The target is a LytTR family two-component transcriptional regulator from Cytophagales.

Target sequence: MIKCVAIDDEKKALEVISLYIGRIDQLELVATFIDPIKASSFLQTTPVDLLFLDINMQGLNGFELLETLTQKPKVIFTSAYSEYAVNSYQVDALDYLVKPIEFTRFLKAVNKLKSEISIPKEVSADNVDEIISIKSGTAIHRVKLNDIWFVEADGNYCKYVTKSEVILVLGTLKETMSKLDDTFMQVHRSFVVAIRHIEKVEVHQLHIHGKTIPISSSYRKVVLNELS

Starting binder sequence: GKLTKEEKEKIKELLKKYGFEVADEEDNWIEFVKNGLYIDVEALDDEENPEGYKFLIFIWSKKEDNPLLKMFYAYTIEEVLEKVKKYIEENR

Folding the sequences together gives this model.
Amino acid sequence: MIKCVAIDDEKKALEVISLYIGRIDQLELVATFIDPIKASSFLQTTPVDLLFLDINMQGLNGFELLETLTQKPKVIFTSAYSEYAVNSYQVDALDYLVKPIEFTRFLKAVNKLKSEISIPKEVSADNVDEIISIKSGTAIHRVKLNDIWFVEADGNYCKYVTKSEVILVLGTLKETMSKLDDTFMQVHRSFVVAIRHIEKVEVHQLHIHGKTIPISSSYRKVVLNELS
Amino acid sequence: GKLTKEEKEKIKELLKKYGFEVADEEDNWIEFVKNGLYIDVEALDDEENPEGYKFLIFIWSKKEDNPLLKMFYAYTIEEVLEKVKKYIEENR
């Protein structure tokens, strides 16, 4: 459990941050503060792991508050302004969030702390960066799933056409399909395509990065249903 | 739609003359190969074919940057043979 405190002189801002913390199982909101002086007093006696800290507060701004602390937690600043330079005084913040804060941006900021601690995250497996190992002869190619455009059957081999290279792999298209996920679709007896890379679909052909691939009639109904 | 036995034999006879071999076939299609060049002939269903064509031909290659080289429609088997023959002779 990552213990958090949120400090903001706007009650509505604290409500948003509290809601977002509640959506993340590994975070525990210990306290919220509107008054930065009371927050400083609390933080002197209560160690926390993560601080959500508004910069523009009356009385004691967020940078000044941070200077009062003898033990400094990891900090995510919040601000109403779009800042291209937060400050030049070497404040070591994890991230900077611009109000109104969107949940996806909040989650990205929190994940920067988690990268130091390997914390499993329960998320649908959206595999943009998933890497598979493809054995070709004596070599093993480490290839991002997202970089594979299509696979073509070639006798006893499959040709993986990727963003950066073409890889020949011993095996059948059926075996290849078992190594790929449901973001790949067979469109012809000799072709499996990455759905995310399809740019245009016509009656009996489709387009991927300037290449044209036939859609055989046995697959046409399934292809059109999947892409409509 | 299905390719009749007679239609398949006509296609096989033509393409064997040009050195193609049958790569695979089913009731509704037949595929030929020569040196990485593929010719697929498919019988079309009426529902997938608003123009009333009976046959679809793909010419595609494993050796080209763009796999699909040419696509033809045809109403008769004689038209299939003519278009395939013309393509082969023009692209020797």

All structures and binding effects described here were predicted by computation, and none was measured in an experiment.

## Round 1: D40E and E42P

Changing the binder's third strand with D40E and E42P sent computed binding sharply down. D40 had hydrogen-bonded to target H188, while E42 had lain against target S216 and bonded to the side chain and backbone of S217. The variant could not be placed reliably. Proline cannot make those bonds and fits strands poorly, but the paired changes left the cause open.

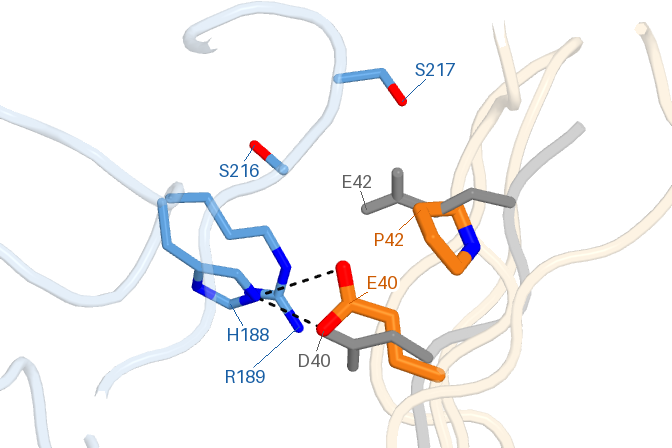
D40E and E42P beside target H188, R189, S216 and S217, with old side chains in gray, new ones in orange and target residues in blue. Here and below, any dashes link polar atoms that lie close in one sampled model; the description keeps to bonds found in a majority of the models.

## Round 2: D65E

The binder loop change D65E left predicted binding about level and was not kept. Aspartate had formed a salt bridge and a backbone hydrogen bond with target K211, whereas the longer glutamate only grazed it. This suggested that the pairing contributed little.

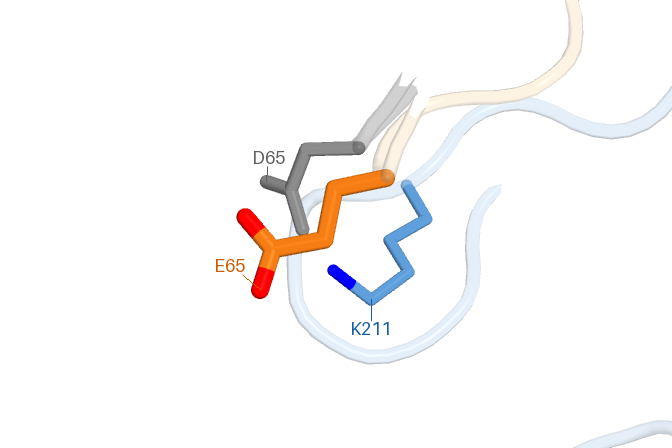
D65E next to target K211.

## Round 3: L44M

L44M made no appreciable difference to computed binding, so the starting design remained the current lead. Both side chains merely brushed target H204 from a binder loop. Binder K62 and P67 lost their packing against target E152 and F150, respectively, without evident cost.

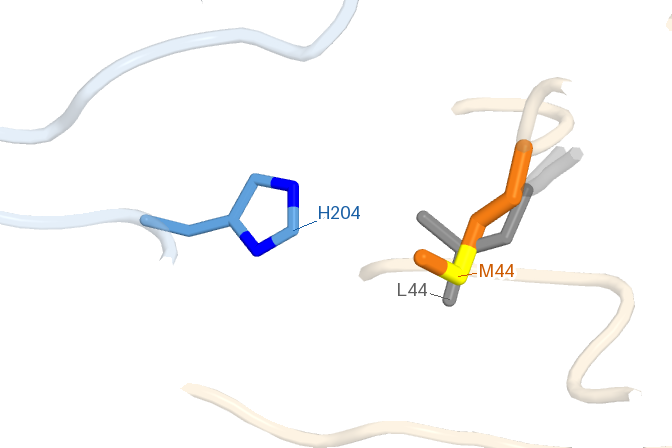
L44M near target H204.

## Round 4: E31Q and P67Y

Together, E31Q and P67Y produced a predicted loss. Binder E31 had formed a salt bridge with target R189, and P67 had rested against target F150 and F191. No dependable bound arrangement emerged for the variant. Either removing the charge or putting a bulky ring in place of the compact proline could have been responsible.

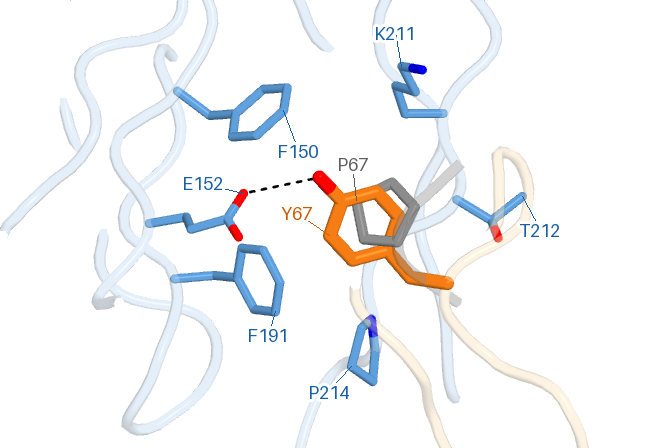
P67Y among target F150, F191 and neighboring residues.

## Round 5: W60R

W60R brought a large predicted gain and became the current lead. On the binder's fourth strand, tryptophan had contacted target H188, S190 and F191; arginine kept only H188. Elsewhere, binder N28 gained a hydrogen bond to target S218, binder F58 reached target S216, and binder P67 reached target I213.

A flexible side chain may have let the surrounding surfaces settle together, and its positive charge may have suited nearby target E152, although no salt bridge appeared. Arginine's own contacts did not explain the size of the gain.

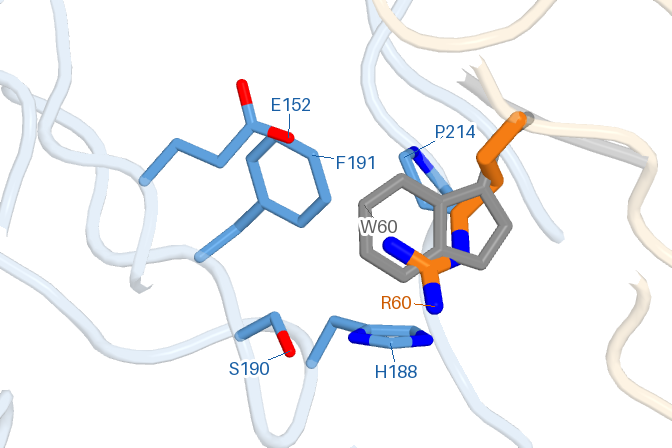
W60R with target E152, H188, S190, F191 and P214.

## Round 6: E42P and L56V

Computed binding fell far below the current lead with E42P and L56V. Binder E42 had engaged target S216 and S217, and L56 had leaned on target H204 from the fourth strand. The variant had no trustworthy placement. Its resemblance to round 1 cast suspicion on the strand proline, though neither round tested it alone.

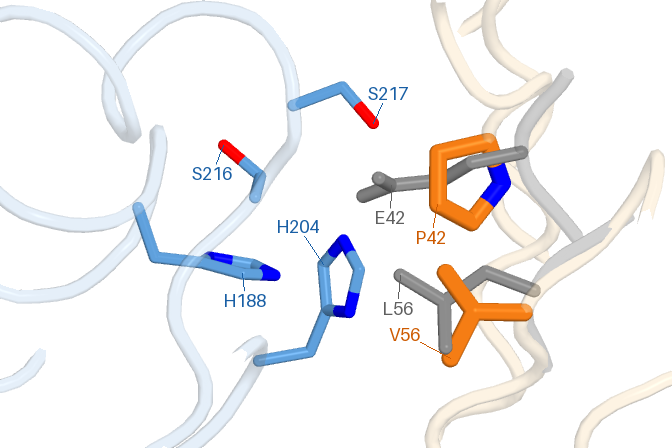
E42P and L56V with target H188, H204, S216 and S217.

## Round 7: E42L and Y73L

A large predicted loss followed E42L and Y73L. Binder E42 had hydrogen-bonded to target S217, while Y73, on the fifth strand, had both bonded to and pressed against target H204. How the variant would sit was uncertain. Leucine side chains cannot hydrogen-bond, so losing either polar contact, or both, was a plausible cause.

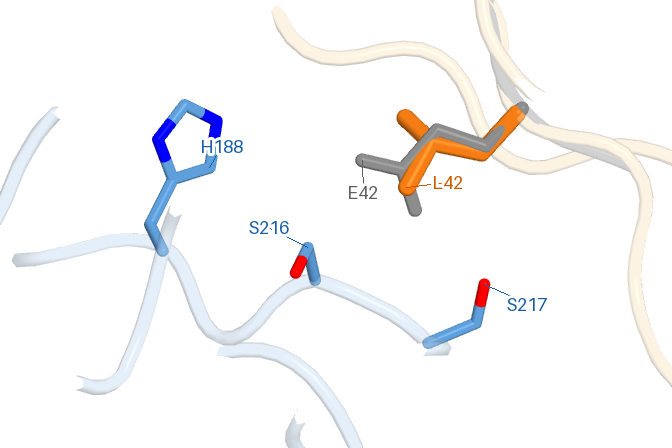
E42L laid onto the earlier design's pose, beside target H188, S216 and S217.

## Round 8: R60W and P67E

Combining the reversal R60W with P67E drove computed binding steeply down. Binder R60 had touched target H188, and P67 had nestled against target F150, F191 and I213; the new contacts could not be established. Undoing round 5 probably hurt, and a charge facing that hydrophobic patch may have hurt as well.

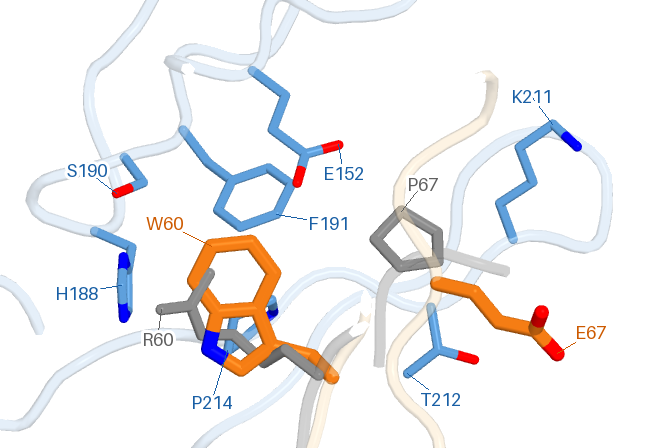
R60W and P67E laid onto the earlier design's pose, near target residues including E152, H188 and F191.

## Round 9: N66F

N66F alone caused a large predicted loss. The binder's loop asparagine had lain against target K211 and T212 and hydrogen-bonded to the T212 backbone. Phenylalanine found no lasting contact, the binder shifted, and its K62 lost the salt bridge to target D154. The small polar side chain therefore seemed to hold the loop in position in a way that an aromatic ring could not.

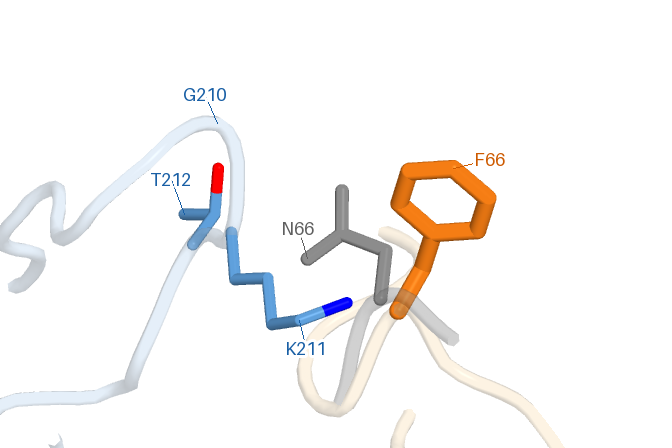
N66F beside target G210, K211 and T212.

## Round 10: P67E

With P67E on its own, computed binding again went far down. Proline's fit against target F150, F191 and I213 gave way to a complex that could not be modelled with confidence. Because binder R60 was retained, this change was sufficient for a large loss. Likely reasons were the cost of burying a carboxylate and the loss of proline's restraint on the loop.

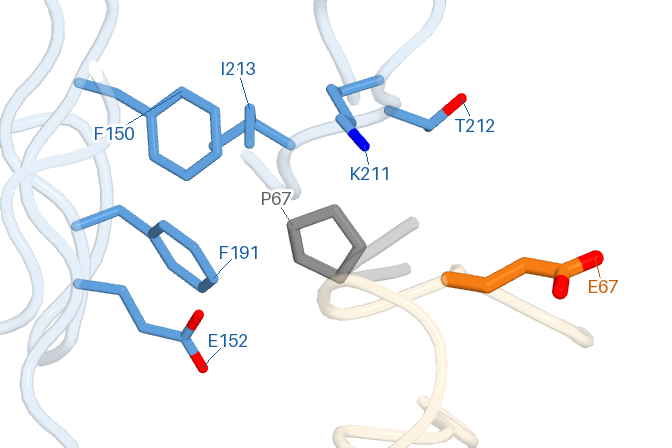
P67E with target F150, F191, I213 and their neighbors.

## Round 11: P67D

The shorter acid, P67D, also gave a large predicted loss. There was no reliable arrangement to show what replaced proline's contacts with target F150, F191 and I213. Since both acids fared badly, charge or the missing ring seemed a better explanation than side-chain length.

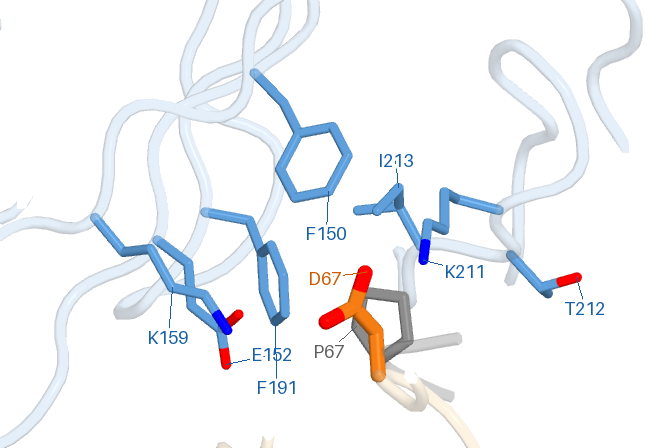
P67D surrounded by target residues including F150, E152, F191 and I213.

## Round 12: E42Q

Computed binding went down with E42Q, leaving the W60R design as the current lead. Glutamine preserved the hydrogen bond to the backbone of target S217, but lost the bond to its side chain and the packing against target S216. A new bond from binder N66 to target T212 did not compensate. A carboxylate, which accepts hydrogen bonds through both oxygens, apparently suited this site better than an amide of similar size.

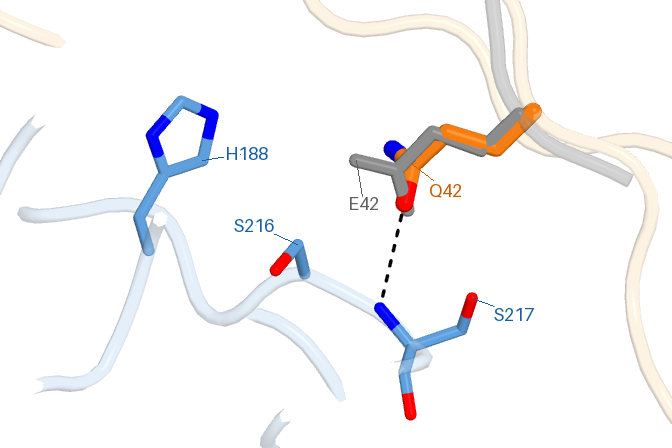
E42Q beside target H188, S216 and S217.

## Round 13: E48H and L68N

The binder loop changes E48H and L68N led to a large predicted loss. E48 had rested on target R220. L68 had fitted against target Q205, T212 and P214, with a hydrogen bond between its backbone and that of T212. The variant's position was unresolved. A shorter, polar asparagine would plausibly fill that site poorly, but its effect could not be separated from that of E48H.

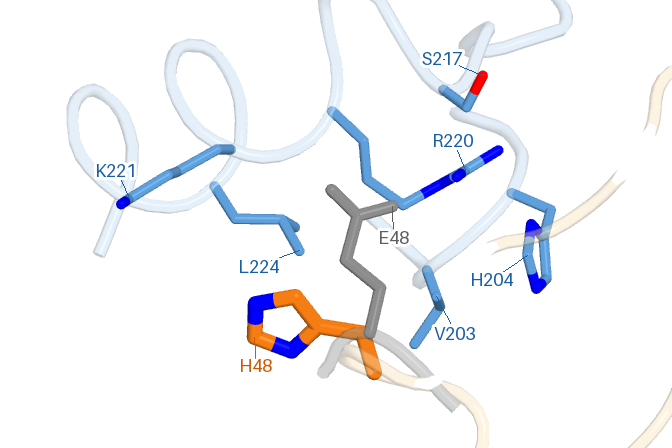
E48H near target S217, R220, K221 and surrounding residues.

## Round 14: W29F and K62Y

Computed binding went up with W29F and K62Y, and both joined the current lead. Binder F29 lay against target R189, as tryptophan had. Binder Y62 gave up lysine's salt bridge to target D154 but spread across target E152, A153, D154, K159 and L168, with a backbone hydrogen bond to K159.

Binder Y38 now packed against and hydrogen-bonded to target D154, and binder R60 reached target F191. The binder lost N28's bond to target S218, N66's packing against target T212 and Y73's against target H204. Broader coverage at position 62 was the likelier source of the gain, though neither change was tested alone.

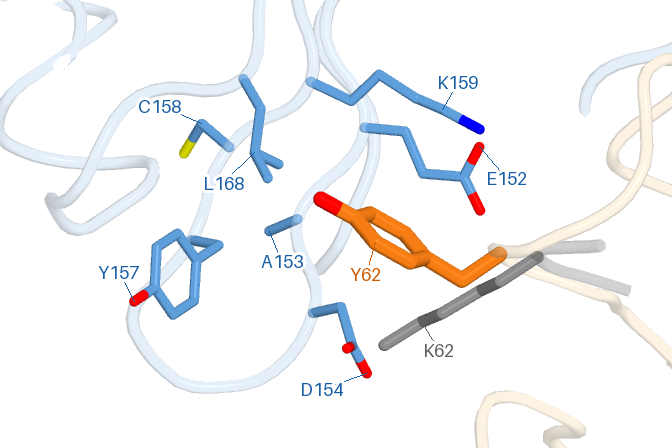
K62Y among target residues including E152, A153, D154, K159 and L168.

## Round 15: Y62F and M71L

Y62F and M71L yielded a further predicted gain and were carried forward. Binder F62 retained tyrosine's contacts and added target Y89. On the fifth strand, L71 met target H204 and Q205 just as methionine had, and binder Y73 regained its packing against H204. The hydroxyl at position 62 appeared dispensable. The benefit could have come from the less polar ring, the less flexible leucine, or both.

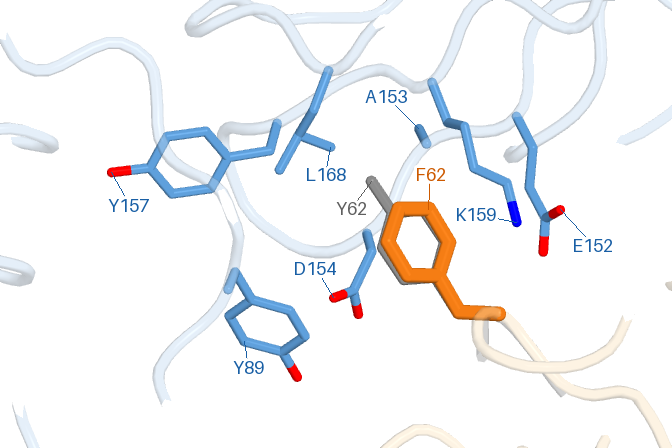
Y62F with target Y89, E152, A153, D154, Y157, K159 and L168.

## Round 16: L56V

Predicted binding held steady with L56V, which was not adopted. Valine still contacted target H204, now joined by binder L44. Binder N28 bonded to target S218 and binder E42 formed a salt bridge with target R189, while binder F58 lost touch with target H188. This tolerance pointed to E42P as the problem in round 6, although the lead had changed since then.

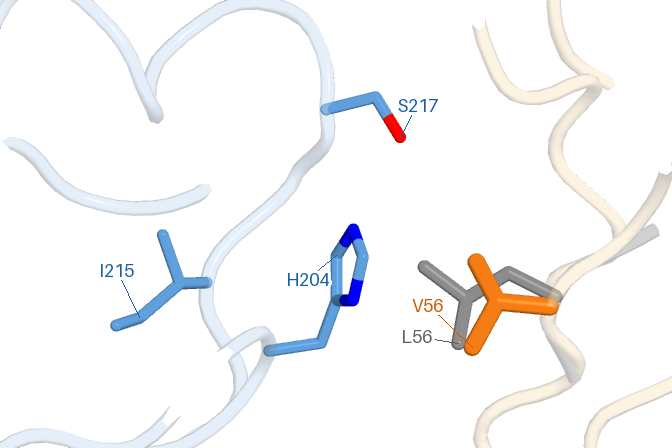
L56V beside target H204, I215 and S217.

## Round 17: E42D and P67L

Pairing E42D with P67L lowered computed binding greatly. Binder D42 kept the bond to the target S217 backbone and formed a salt bridge with target R189, but lost the other contacts with S216 and S217. Binder L67 touched target F150 without reaching F191 or I213. Binder N66 also lost its hydrogen bonds to target T212, and binder R60 left target H188.

New bonds from binder N28 and E48 to target S218 and S217, respectively, did not offset this. The acid may have been too short, or leucine unable to preserve the loop's shape.

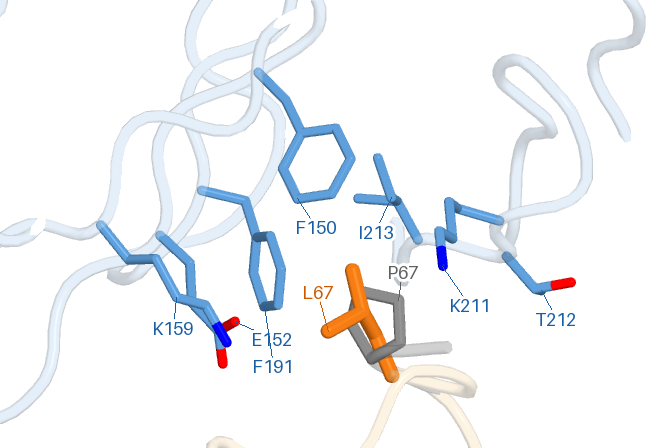
P67L with target F150, F191, T212, I213 and nearby residues.

## Round 18: L68I

L68I resulted in a predicted loss and was dropped. Isoleucine still contacted target Q205, T212 and P214, kept the backbone-to-backbone bond with T212 and added target I213. However, another backbone hydrogen bond to T212 disappeared, and binder F58 lost contact with target H188, I215 and S216. Branching closer to the backbone may have disturbed how the neighboring sheet sat on the target.

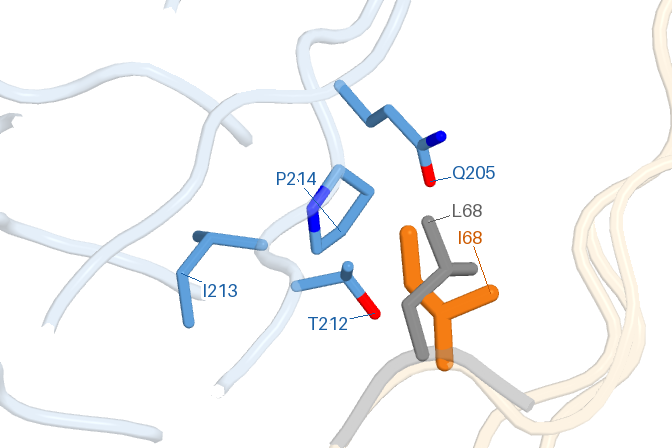
L68I against target Q205, T212, I213 and P214.

## The resulting design

The best design came from round 15. It carried W29F, W60R, K62F and M71L relative to the start, with a large predicted gain in binding and a confidently modelled interface.

Final binder sequence: GKLTKEEKEKIKELLKKYGFEVADEEDNFIEFVKNGLYIDVEALDDEENPEGYKFLIFIRSFKEDNPLLKLFYAYTIEEVLEKVKKYIEENR

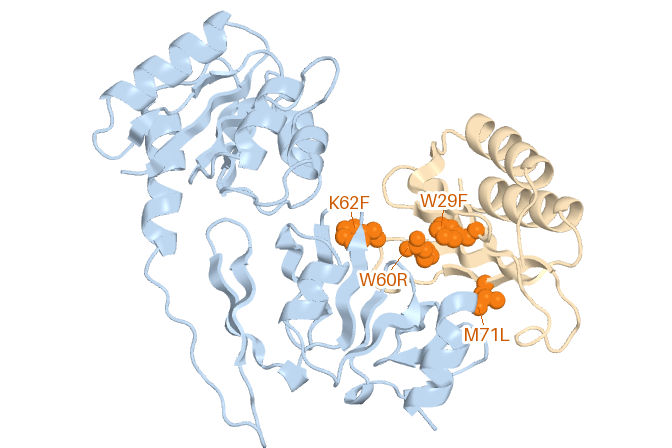
The whole final complex, with the target in pale blue, the binder in pale orange and side chains that differ from the start as orange spheres.

## What the predictions favored

The predictions favored a closely fitted binder loop, with asparagine at 66 bonding to target T212, proline at 67 against target F150, F191 and I213, and leucine at 68 against target Q205, T212 and P214. On the binder's sheet, they favored glutamate at 42, with the reach and acceptor atoms to engage target S216 and S217.

Arginine in place of tryptophan at binder position 60, beside target H188 and F191, was the only predicted gain traced to a single change. The others came in pairs, combining an aromatic ring at 62, across the target surface around D154 and K159, with phenylalanine at 29 and then leucine at 71. Binder F58 supplied broad packing, and binder Y38, D40 and Y73 hydrogen-bonded to target D154, H188 and H204, respectively, though none was tested alone. Conservative changes at binder positions 44, 56 and 65 made little difference.

The binder changes to avoid, by these predictions, were acids at 67, phenylalanine at 66, a return to tryptophan at 60, and even the close substitutions E42Q and L68I. Every variant that replaced E42, N66, P67 or L68, alone or in a pair, lowered computed binding.